# Tuning a minibinder against an Acinetobacter META domain protein

The target was a META domain-containing protein from Acinetobacter ursingii.

Target sequence: MLYQQHWVATEINGFQVESSEKTPQIQFDSSSKRFSGSDGCNQIMGSFNTTDDHLSFGQIASTKMMCPDANSLTATQYQQALAKVTSYRASSQLLVLFDQNGQTLIAFKKADT

Starting binder sequence: NKLYFEPMSDEELKGFTIKEFEKLISIFFDYLDETDDEESRENIRKRLRKLMKAYRELLKEQQ

Here is the predicted structure of the unmutated complex.
């Protein structure tokens, strides 16, 4: 359920993220073990590893555009949260990423078609 | 409008797949079309030249 889905962030570190074209998004490619998406400011991509419910991200590459302060803040919080991820739970509609203490870092919904 | 992109390191460039290079190059060409500011355009061209060089090197390695 993790793969072949586009995920749109709804919550970062417990705070609601407003839905827009600038909302962080992610998808995972099982064949390449590469994720891709947006942090709300830049396109980002990199490697990931998963076994059972464990998930970790490799180093995040970015288009590195300088963005307005509001978008830059969201993007920074999102990337910092991704770096802390150690596990996940996915359904057909929902993806939740957790830190090593089981705390929710980021919640996503399935992207609308 | 003014745009600025920081340079990617050689280490970062080595990590991209062919598809990721193609997407990135397309993204930077789109940004080049969005601005008529010459400083911004030159910054984007620098990013594109380095991306295209690394992409060509990767294509060579895949042969």
């Amino acid at each position: 359920m993790l793969y072949q889905q586009h995920w749109v962030a709804t919550e970062i570190n417990g705070f609601q993220v407003e839905s827009s074209e600038k909302t962080p998004q992610i998808q995972f490619d099982s064949s390449s073990k590469r994720f891709s998406g947006s942090d709300g400011c830049n396109q980002i991509m990199g490697s990931f590893n998963t076994t059972d419910d464990h998930l970790s991200f490799g180093q995040i590459a970015s288009t590195k555009m300088m963005c307005p302060d509001a978008n830059s803040l969201t993007a920074t919080q999102y990337q910092q949260a991704l770096a802390k991820v150690t596990s996940y739970r996915a359904s057909s509609q929902l993806l939740v990423l957790f830190d090593q203490n089981g705390q929710t870092l980021i919640a996503f919904k399935k992207a609308d078609t | 409008n003014k745009l600025y992109f920081e340079p990617m390191s050689d280490e970062e460039l080595k990590g991209f797949t062919i598809k990721e290079f193609e997407k990135l190059i397309s993204i930077f060409f789109d940004y080049l079309d969005e601005t008529d500011d010459e400083e911004s355009r030159e910054n984007i061209r620098k990013r594109l030249r380095k991306l295209m060089k690394a992409y060509r090197e990767l294509l060579k390695e895949q042969q």

Every structure and every effect on binding described here was predicted by computer, not measured.

## Round 1

The binder received methionine in place of Leu3 and proline in place of Glu6, both in its opening loop, and ranked far worse than the starting design. Leu3 had only grazed target Met65, but Glu6 had rested against target Lys64 and shared a backbone hydrogen bond with it. Proline lacks a backbone NH and may have disrupted that pairing, although the two mutations were not separated.

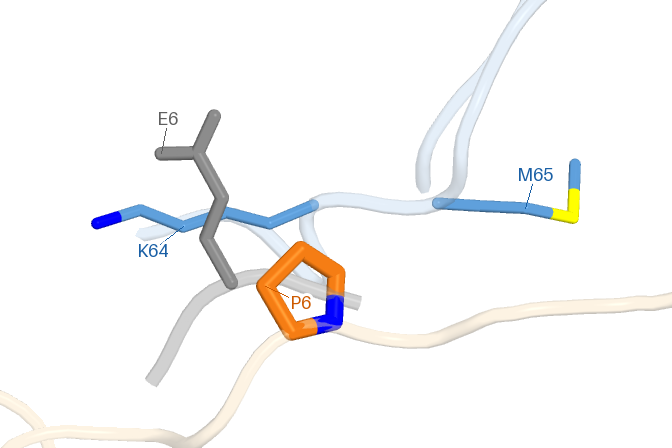
Proline in place of Glu6 near target Lys64 and Met65, with the old side chain gray, the new one orange and target residues blue. Throughout, dashed lines are the polar contacts of just the one model drawn; the text follows the consensus of the predictions, so the two can differ.

## Round 2

Phenylalanine in place of Lys23, in the binder's second helix, ranked far worse than the start. The lysine had made only slight contact with target Gln43, and the variant could not be placed reliably on the target. So small a contact did not explain the drop.

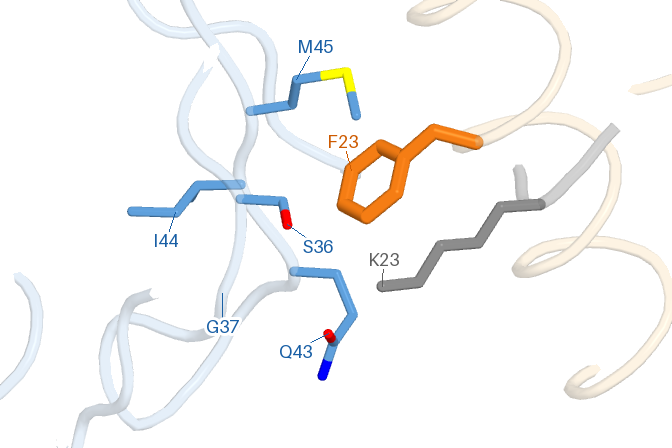
Phenylalanine in place of Lys23, near target Gln43, Ile44 and Met45.

## Round 3

With tyrosine in place of Phe28, farther along that helix, the design ranked far worse than the start. Phe28 had leaned on target Thr63. Tyrosine kept the ring and added only a hydroxyl, yet the binder's position became uncertain, for reasons the contacts did not reveal.

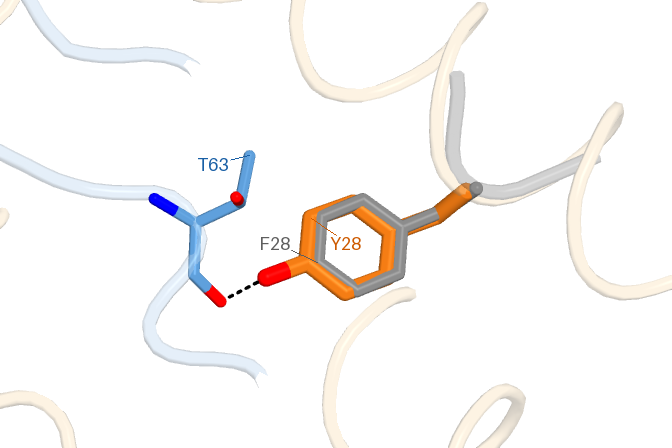
Tyrosine in place of Phe28, beside target Thr63.

## Round 4

This round combined isoleucine in place of Leu3, glutamate in place of Tyr4 and tryptophan in place of Phe28. It ranked far worse than the start, with no dependable binding geometry. In the opening loop, Tyr4 had lain against target Met66, their backbones hydrogen-bonded. A charge beside that nonpolar methionine may have been unfavorable, as may a larger ring against target Thr63.

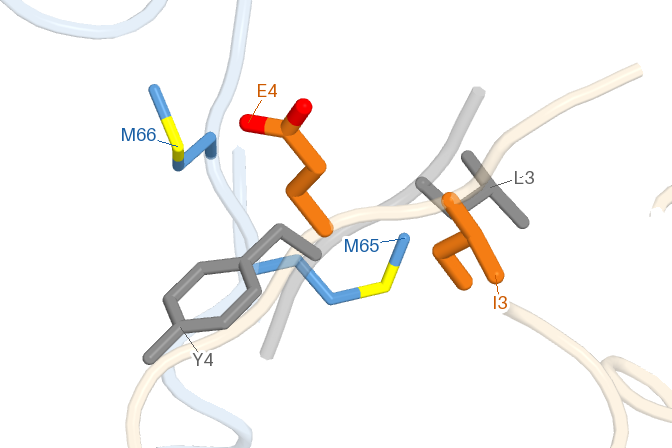
Glutamate in place of Tyr4 and isoleucine in place of Leu3, near target Met65 and Met66.

## Round 5

Leucine in place of Met8, in the opening loop, ranked worse than the start. Met8 had brushed target Ser62, Thr63 and Lys64, while the variant's contacts were uncertain. Leucine is similarly hydrophobic but shorter and branched, so it perhaps reached this stretch less well.

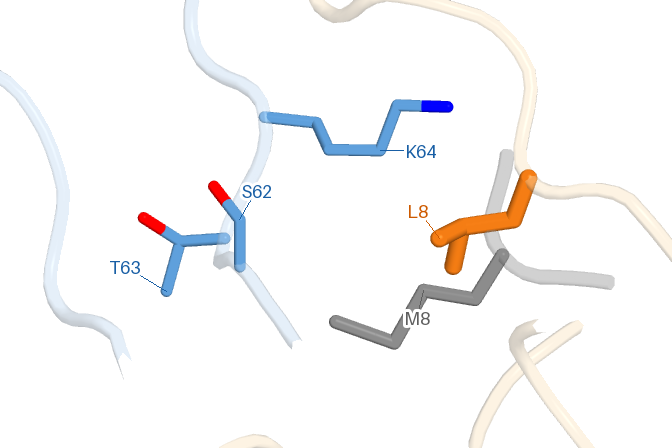
Leucine in place of Met8, alongside target Ser62, Thr63 and Lys64.

## Round 6

Three loop mutations, threonine in place of Glu6, tyrosine in place of Pro7 and glutamine in place of Thr17, together ranked far worse than the start. The backbones of Glu6 and Pro7 had both hydrogen-bonded to target Lys64, and Thr17 had touched target Arg34. No clear arrangement replaced these contacts. Losing the rigid proline may have loosened the opening loop, but its role was not isolated.

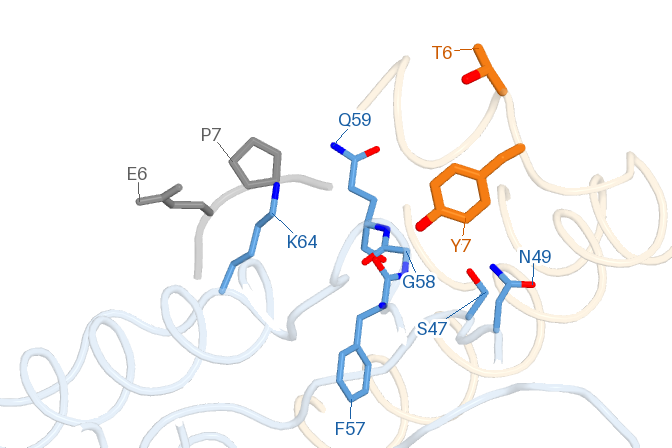
Threonine in place of Glu6 and tyrosine in place of Pro7, overlaid on the earlier pose, with target Phe57, Gln59 and Lys64 among the residues drawn.

## Round 7

Next came histidine in place of Phe5, tryptophan in place of Leu24 and tyrosine in place of Phe28. The variant ranked far worse than the start and had no reliable placement. Phe5, in the opening loop, had met target Met65, and Leu24, in the second helix, had met target Met45. Methionines suit nonpolar partners, so histidine may have been too polar, while tryptophan may have been too bulky.

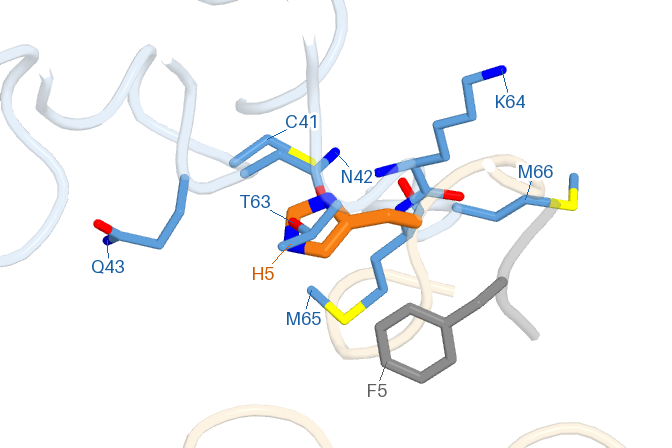
Histidine in place of Phe5, overlaid on the earlier pose near target Lys64, Met65 and Met66.

## Round 8

Aspartate in place of Phe5, paired with glutamine in place of Met8, ranked far worse than the start. Both mutations made hydrophobic loop positions polar, and the modelled complex was uncertain. Removing the ring from target Met65 was a plausible cause, since a small, charged aspartate makes a poor partner for methionine.

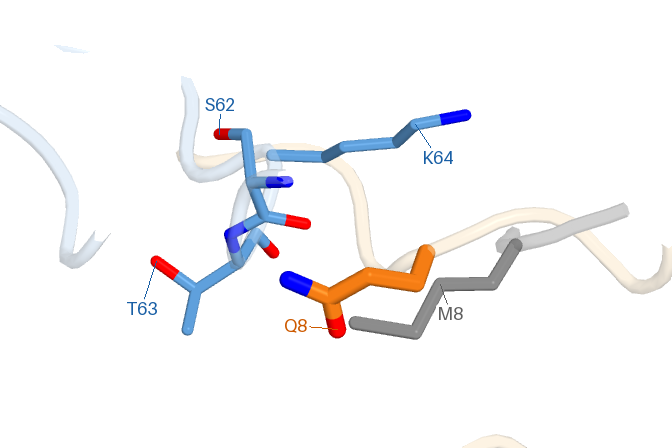
Glutamine in place of Met8, superimposed on the earlier pose beside target Ser62, Thr63 and Lys64.

## Round 9

A design with phenylalanine in place of Tyr4, methionine in place of Lys23 and asparagine in place of Phe28 ranked far worse than the start. Its contacts could not be established. Position 4 kept a ring to offer target Met66, whereas position 28 lost the ring that had met target Thr63, making asparagine a reasonable but unproven suspect.

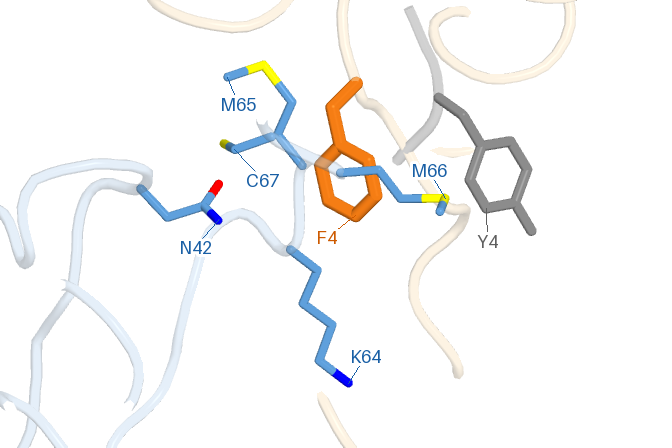
Phenylalanine in place of Tyr4, overlaid on the earlier pose near target Met65, Met66 and Cys67.

## Round 10

The mutations were asparagine in place of Phe16, lysine in place of Glu20 and methionine in place of Lys23. Together they ranked far worse than the start, leaving the pose in doubt. Phe16, in the loop between the helices, had contacted target Met45 and Ala61, and Glu20, in the second helix, had formed a salt bridge with target Arg34. Lost hydrophobic contact and repulsion between positive charges could both have contributed.

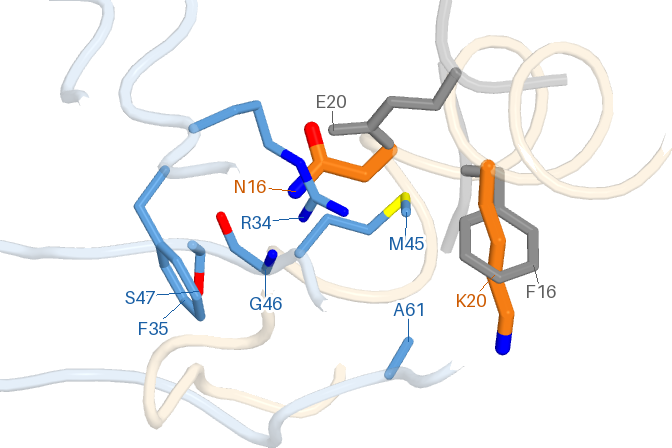
Lysine in place of Glu20 and asparagine in place of Phe16, superimposed on the earlier pose near target Arg34, Met45 and Ala61.

## Round 11

Arginine in place of Glu12, in the first helix, ranked far worse than the start. Glu12 had formed a salt bridge with target Lys64, and the variant found no convincing position. As the only mutation, this charge reversal suggested that attraction to the lysine mattered, or that a nearby positive charge was poorly tolerated.

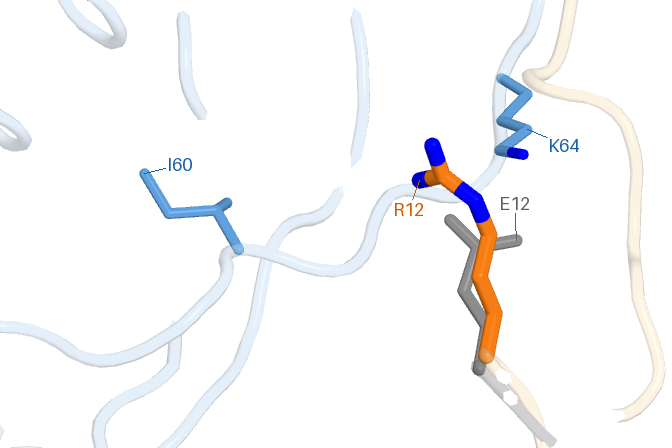
Arginine in place of Glu12, overlaid on the earlier pose with target Ile60 and Lys64.

## Round 12

With alanine in place of Gly15 and serine in place of Ile27, the binder ranked worse than the start, and its placement was unclear. Gly15, between the helices, had hydrogen-bonded through its backbone to target Arg34, while Ile27, in the second helix, had rested on target Gln43. Alanine may have restricted the turn, or serine may have been too small to maintain contact.

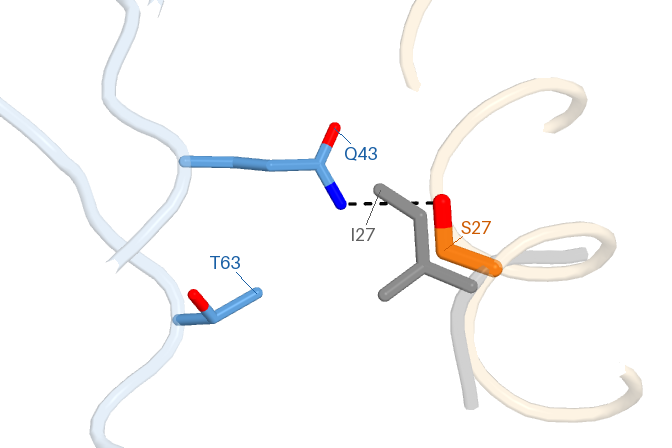
Serine in place of Ile27, near target Gln43 and Thr63.

## Round 13

Threonine in place of Tyr4, tyrosine in place of Met8 and proline in place of Lys19 together ranked far better than the start. All three were carried forward in the best design so far.

Thr4 kept the backbone hydrogen bond with target Met66, though not the ring's packing. Where Met8 had made glancing contacts, Tyr8 lay against target Lys64 and hydrogen-bonded to the backbone of target Ser62. Tyrosine suits such a site because its ring can cover a lysine's carbon chain while its hydroxyl reaches a polar partner. In the second helix, Pro19 settled against target Arg34, whereas Lys19 had had no steady partner.

Elsewhere, binder Phe5 and Glu12 gained packing against target Lys64, as did binder Glu20 against target Arg34. Binder Gly15 and Thr17 lost their contacts with that arginine, and Phe16 left target Met45. No single mutation could be credited with the gain.

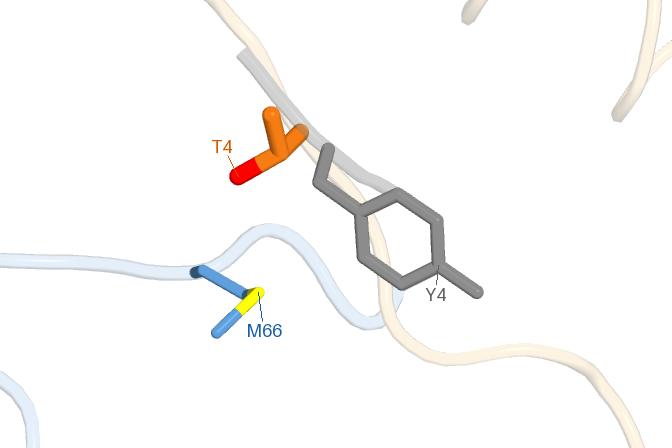
Threonine in place of Tyr4, beside target Met66.

## Round 14

Leucine in place of Phe5, methionine in place of Glu12 and leucine in place of Phe28 gave a variant that ranked far worse than the round 13 design. No trustworthy pose emerged. The mutations removed one ring from target Lys64 and Met65, another from target Thr63, and the salt bridge to that lysine. Hydrophobic character alone apparently could not replace this combination of shape and charge.

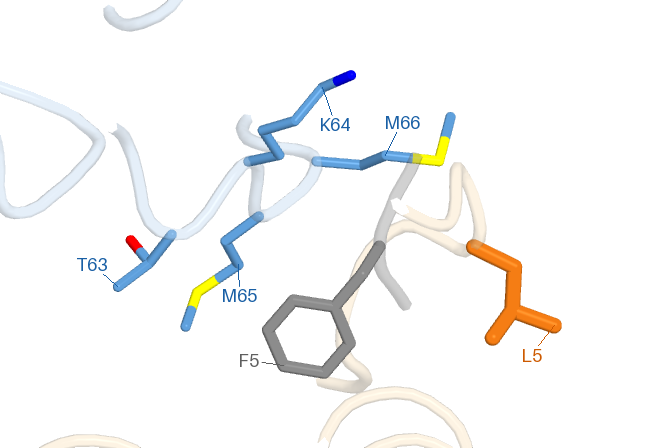
Leucine in place of Phe5, superimposed on the earlier pose near target Lys64 and Met65.

## Round 15

Tyrosine in place of Phe28 ranked better than the round 13 design and was kept in the best design so far. The ring still rested on target Thr63, and the hydroxyl added a hydrogen bond to the backbone of target Lys64. Binder Glu6 gained contact with target Met66, and Leu24 with target Ser62. Target Lys64 lost its hydrogen bond with binder Pro7 and its packing with binder Glu12.

The same mutation had ranked far worse in round 3. The backgrounds differed only by the round 13 mutations, which perhaps seated the helix so that the hydroxyl could find a partner.

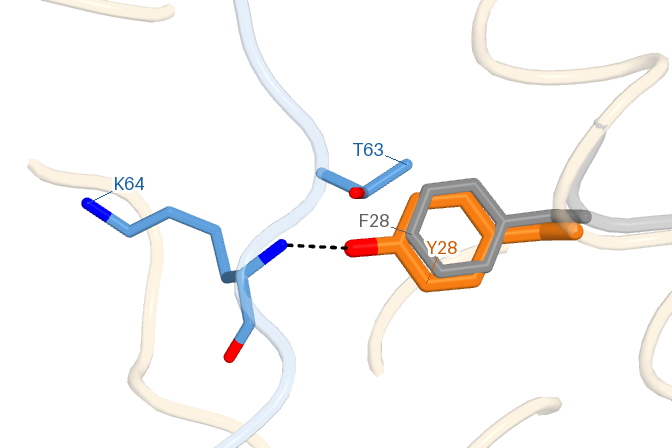
Tyrosine in place of Phe28, with target Thr63 and Lys64.

## Round 16

Against the round 15 design, lysine in place of Glu6 with methionine in place of Ile27 ranked far worse, and the new contacts were unresolved. Glu6 had lain along target Lys64 and Met66, so a positive charge there may have been repelled by the lysine. Ile27 had fitted against target Gln43 and Thr63, where a longer, more flexible methionine may have sat less snugly.

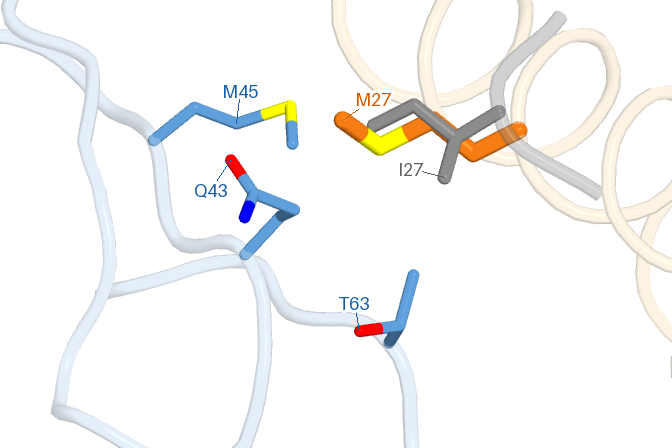
Methionine in place of Ile27, near target Gln43, Met45 and Thr63.

## Round 17

The binder took tyrosine in place of Phe5, asparagine in place of Glu6 and lysine in place of Leu24. It ranked far worse than the best design so far and could not be positioned with confidence. Leu24 had nestled among target Met45, Ser62 and Thr63, where burying a charge would probably be costly. The loop mutations may also have disturbed contacts along target Lys64 to Met66.

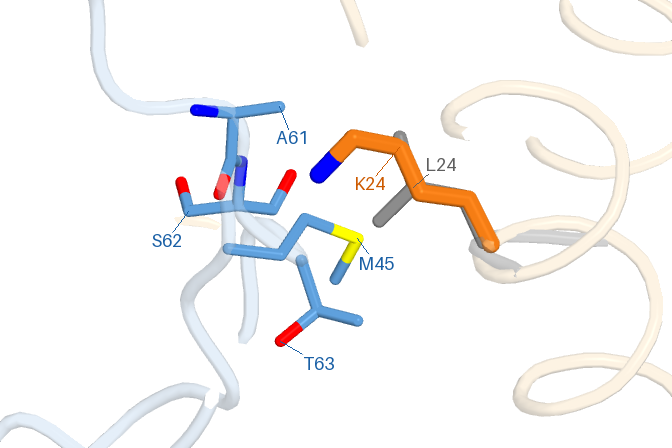
Lysine in place of Leu24, overlaid on the earlier pose among target Met45, Ala61, Ser62 and Thr63.

## Round 18

Aspartate in place of Tyr8, isoleucine in place of Phe16 and glycine in place of Tyr28 ranked far worse than the best design so far, with no settled pose. The three rings had covered target Lys64, Ala61 and Thr63, respectively, and both tyrosines had hydrogen-bonded to the target's backbone. Those losses probably added up, and glycine may also have weakened the helix.

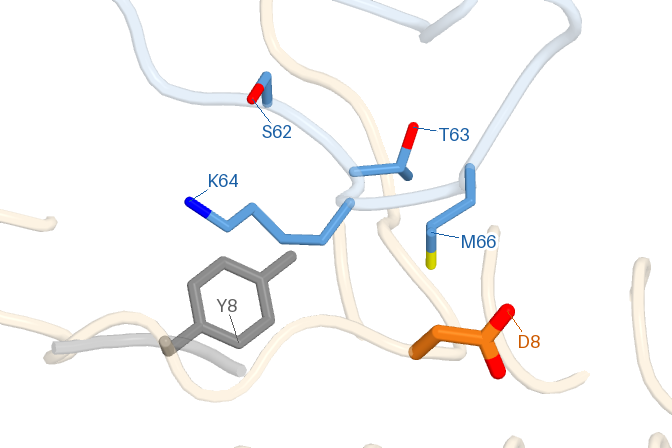
Aspartate in place of Tyr8, superimposed on the earlier pose near target Ser62, Thr63 and Lys64.

## Round 19

Glutamine in place of Glu20 and phenylalanine in place of Lys23, both in the second helix, ranked better than the round 15 design and were kept.

Glu20 had touched target Arg34 and Ala61, forming a salt bridge with the arginine. Gln20 gave up that bridge but hydrogen-bonded to the backbones of target Met45 and Gln59 and to the latter's side chain, while resting on target Met45 and Ala61. Lys23 had by now been contacting target Met45, and Phe23 spread across target Gln43, Ile44 and Met45. Binder Leu24 traded target Met45 for Ala61.

Phenylalanine alone had ranked far worse in round 2. Its broad face may have needed Gln20, the earlier mutations or both in order to fit, and its own contribution here was not isolated.

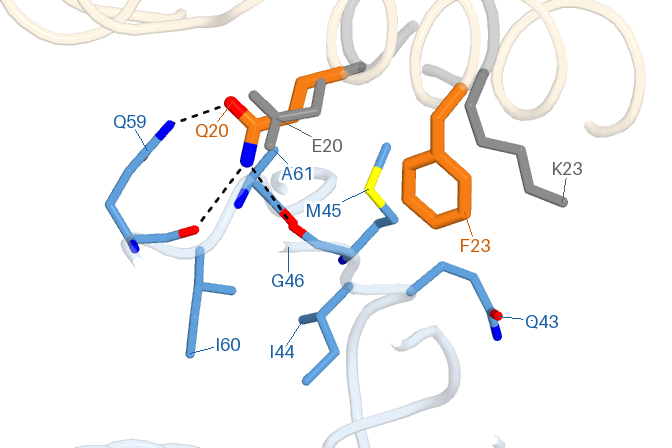
Glutamine in place of Glu20 and phenylalanine in place of Lys23, near target Gln43, Ile44, Met45, Gln59 and Ala61.

## What the target wants from a binder

The round 19 design was the best overall and ranked far better than the start, with a confidently predicted interface. Its new residues were Thr4, Tyr8, Pro19, Gln20, Phe23 and Tyr28.

Final binder sequence: NKLTFEPYSDEELKGFTIPQFEFLISIYFDYLDETDDEESRENIRKRLRKLMKAYRELLKEQQ

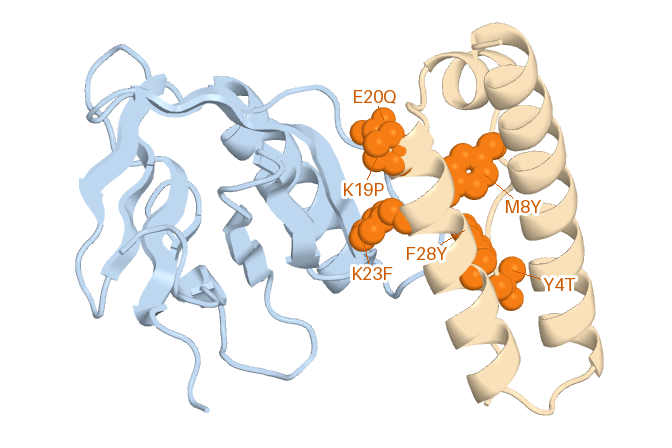
The whole final complex, with the target pale blue, the binder pale orange and side chains that differ from the start as orange spheres.

The predictions favored a binder that followed the target's loop from Gln59 to Met66 and hydrogen-bonded to its backbone. Binder positions 4 and 6 did this through their own backbones, and tyrosines at 8 and 28 through their hydroxyls. Around target Lys64 and Met65, the favored design kept glutamates at 6 and 12 and aromatic rings at 5 and 31, although position 31 was never varied.

Across the target's strands and the start of that loop, the predictions favored proline at 19 against target Arg34, glutamine at 20 bridging target Met45 and Gln59, and phenylalanine at 23 over target Gln43 to Met45. Binder Phe16, Leu24 and Ile27 supplied the surrounding nonpolar contact.

The predictions disfavored arginine at 12 and, less strongly, leucine at 8. Combined mutations also cast suspicion on proline or lysine at 6, polar replacements at 5, bulk or charge at 24, and loss of the rings at 8, 16 and 28. These preferences depended on context: Phe23 and Tyr28 each ranked far worse on the starting binder, yet both belonged to the best design.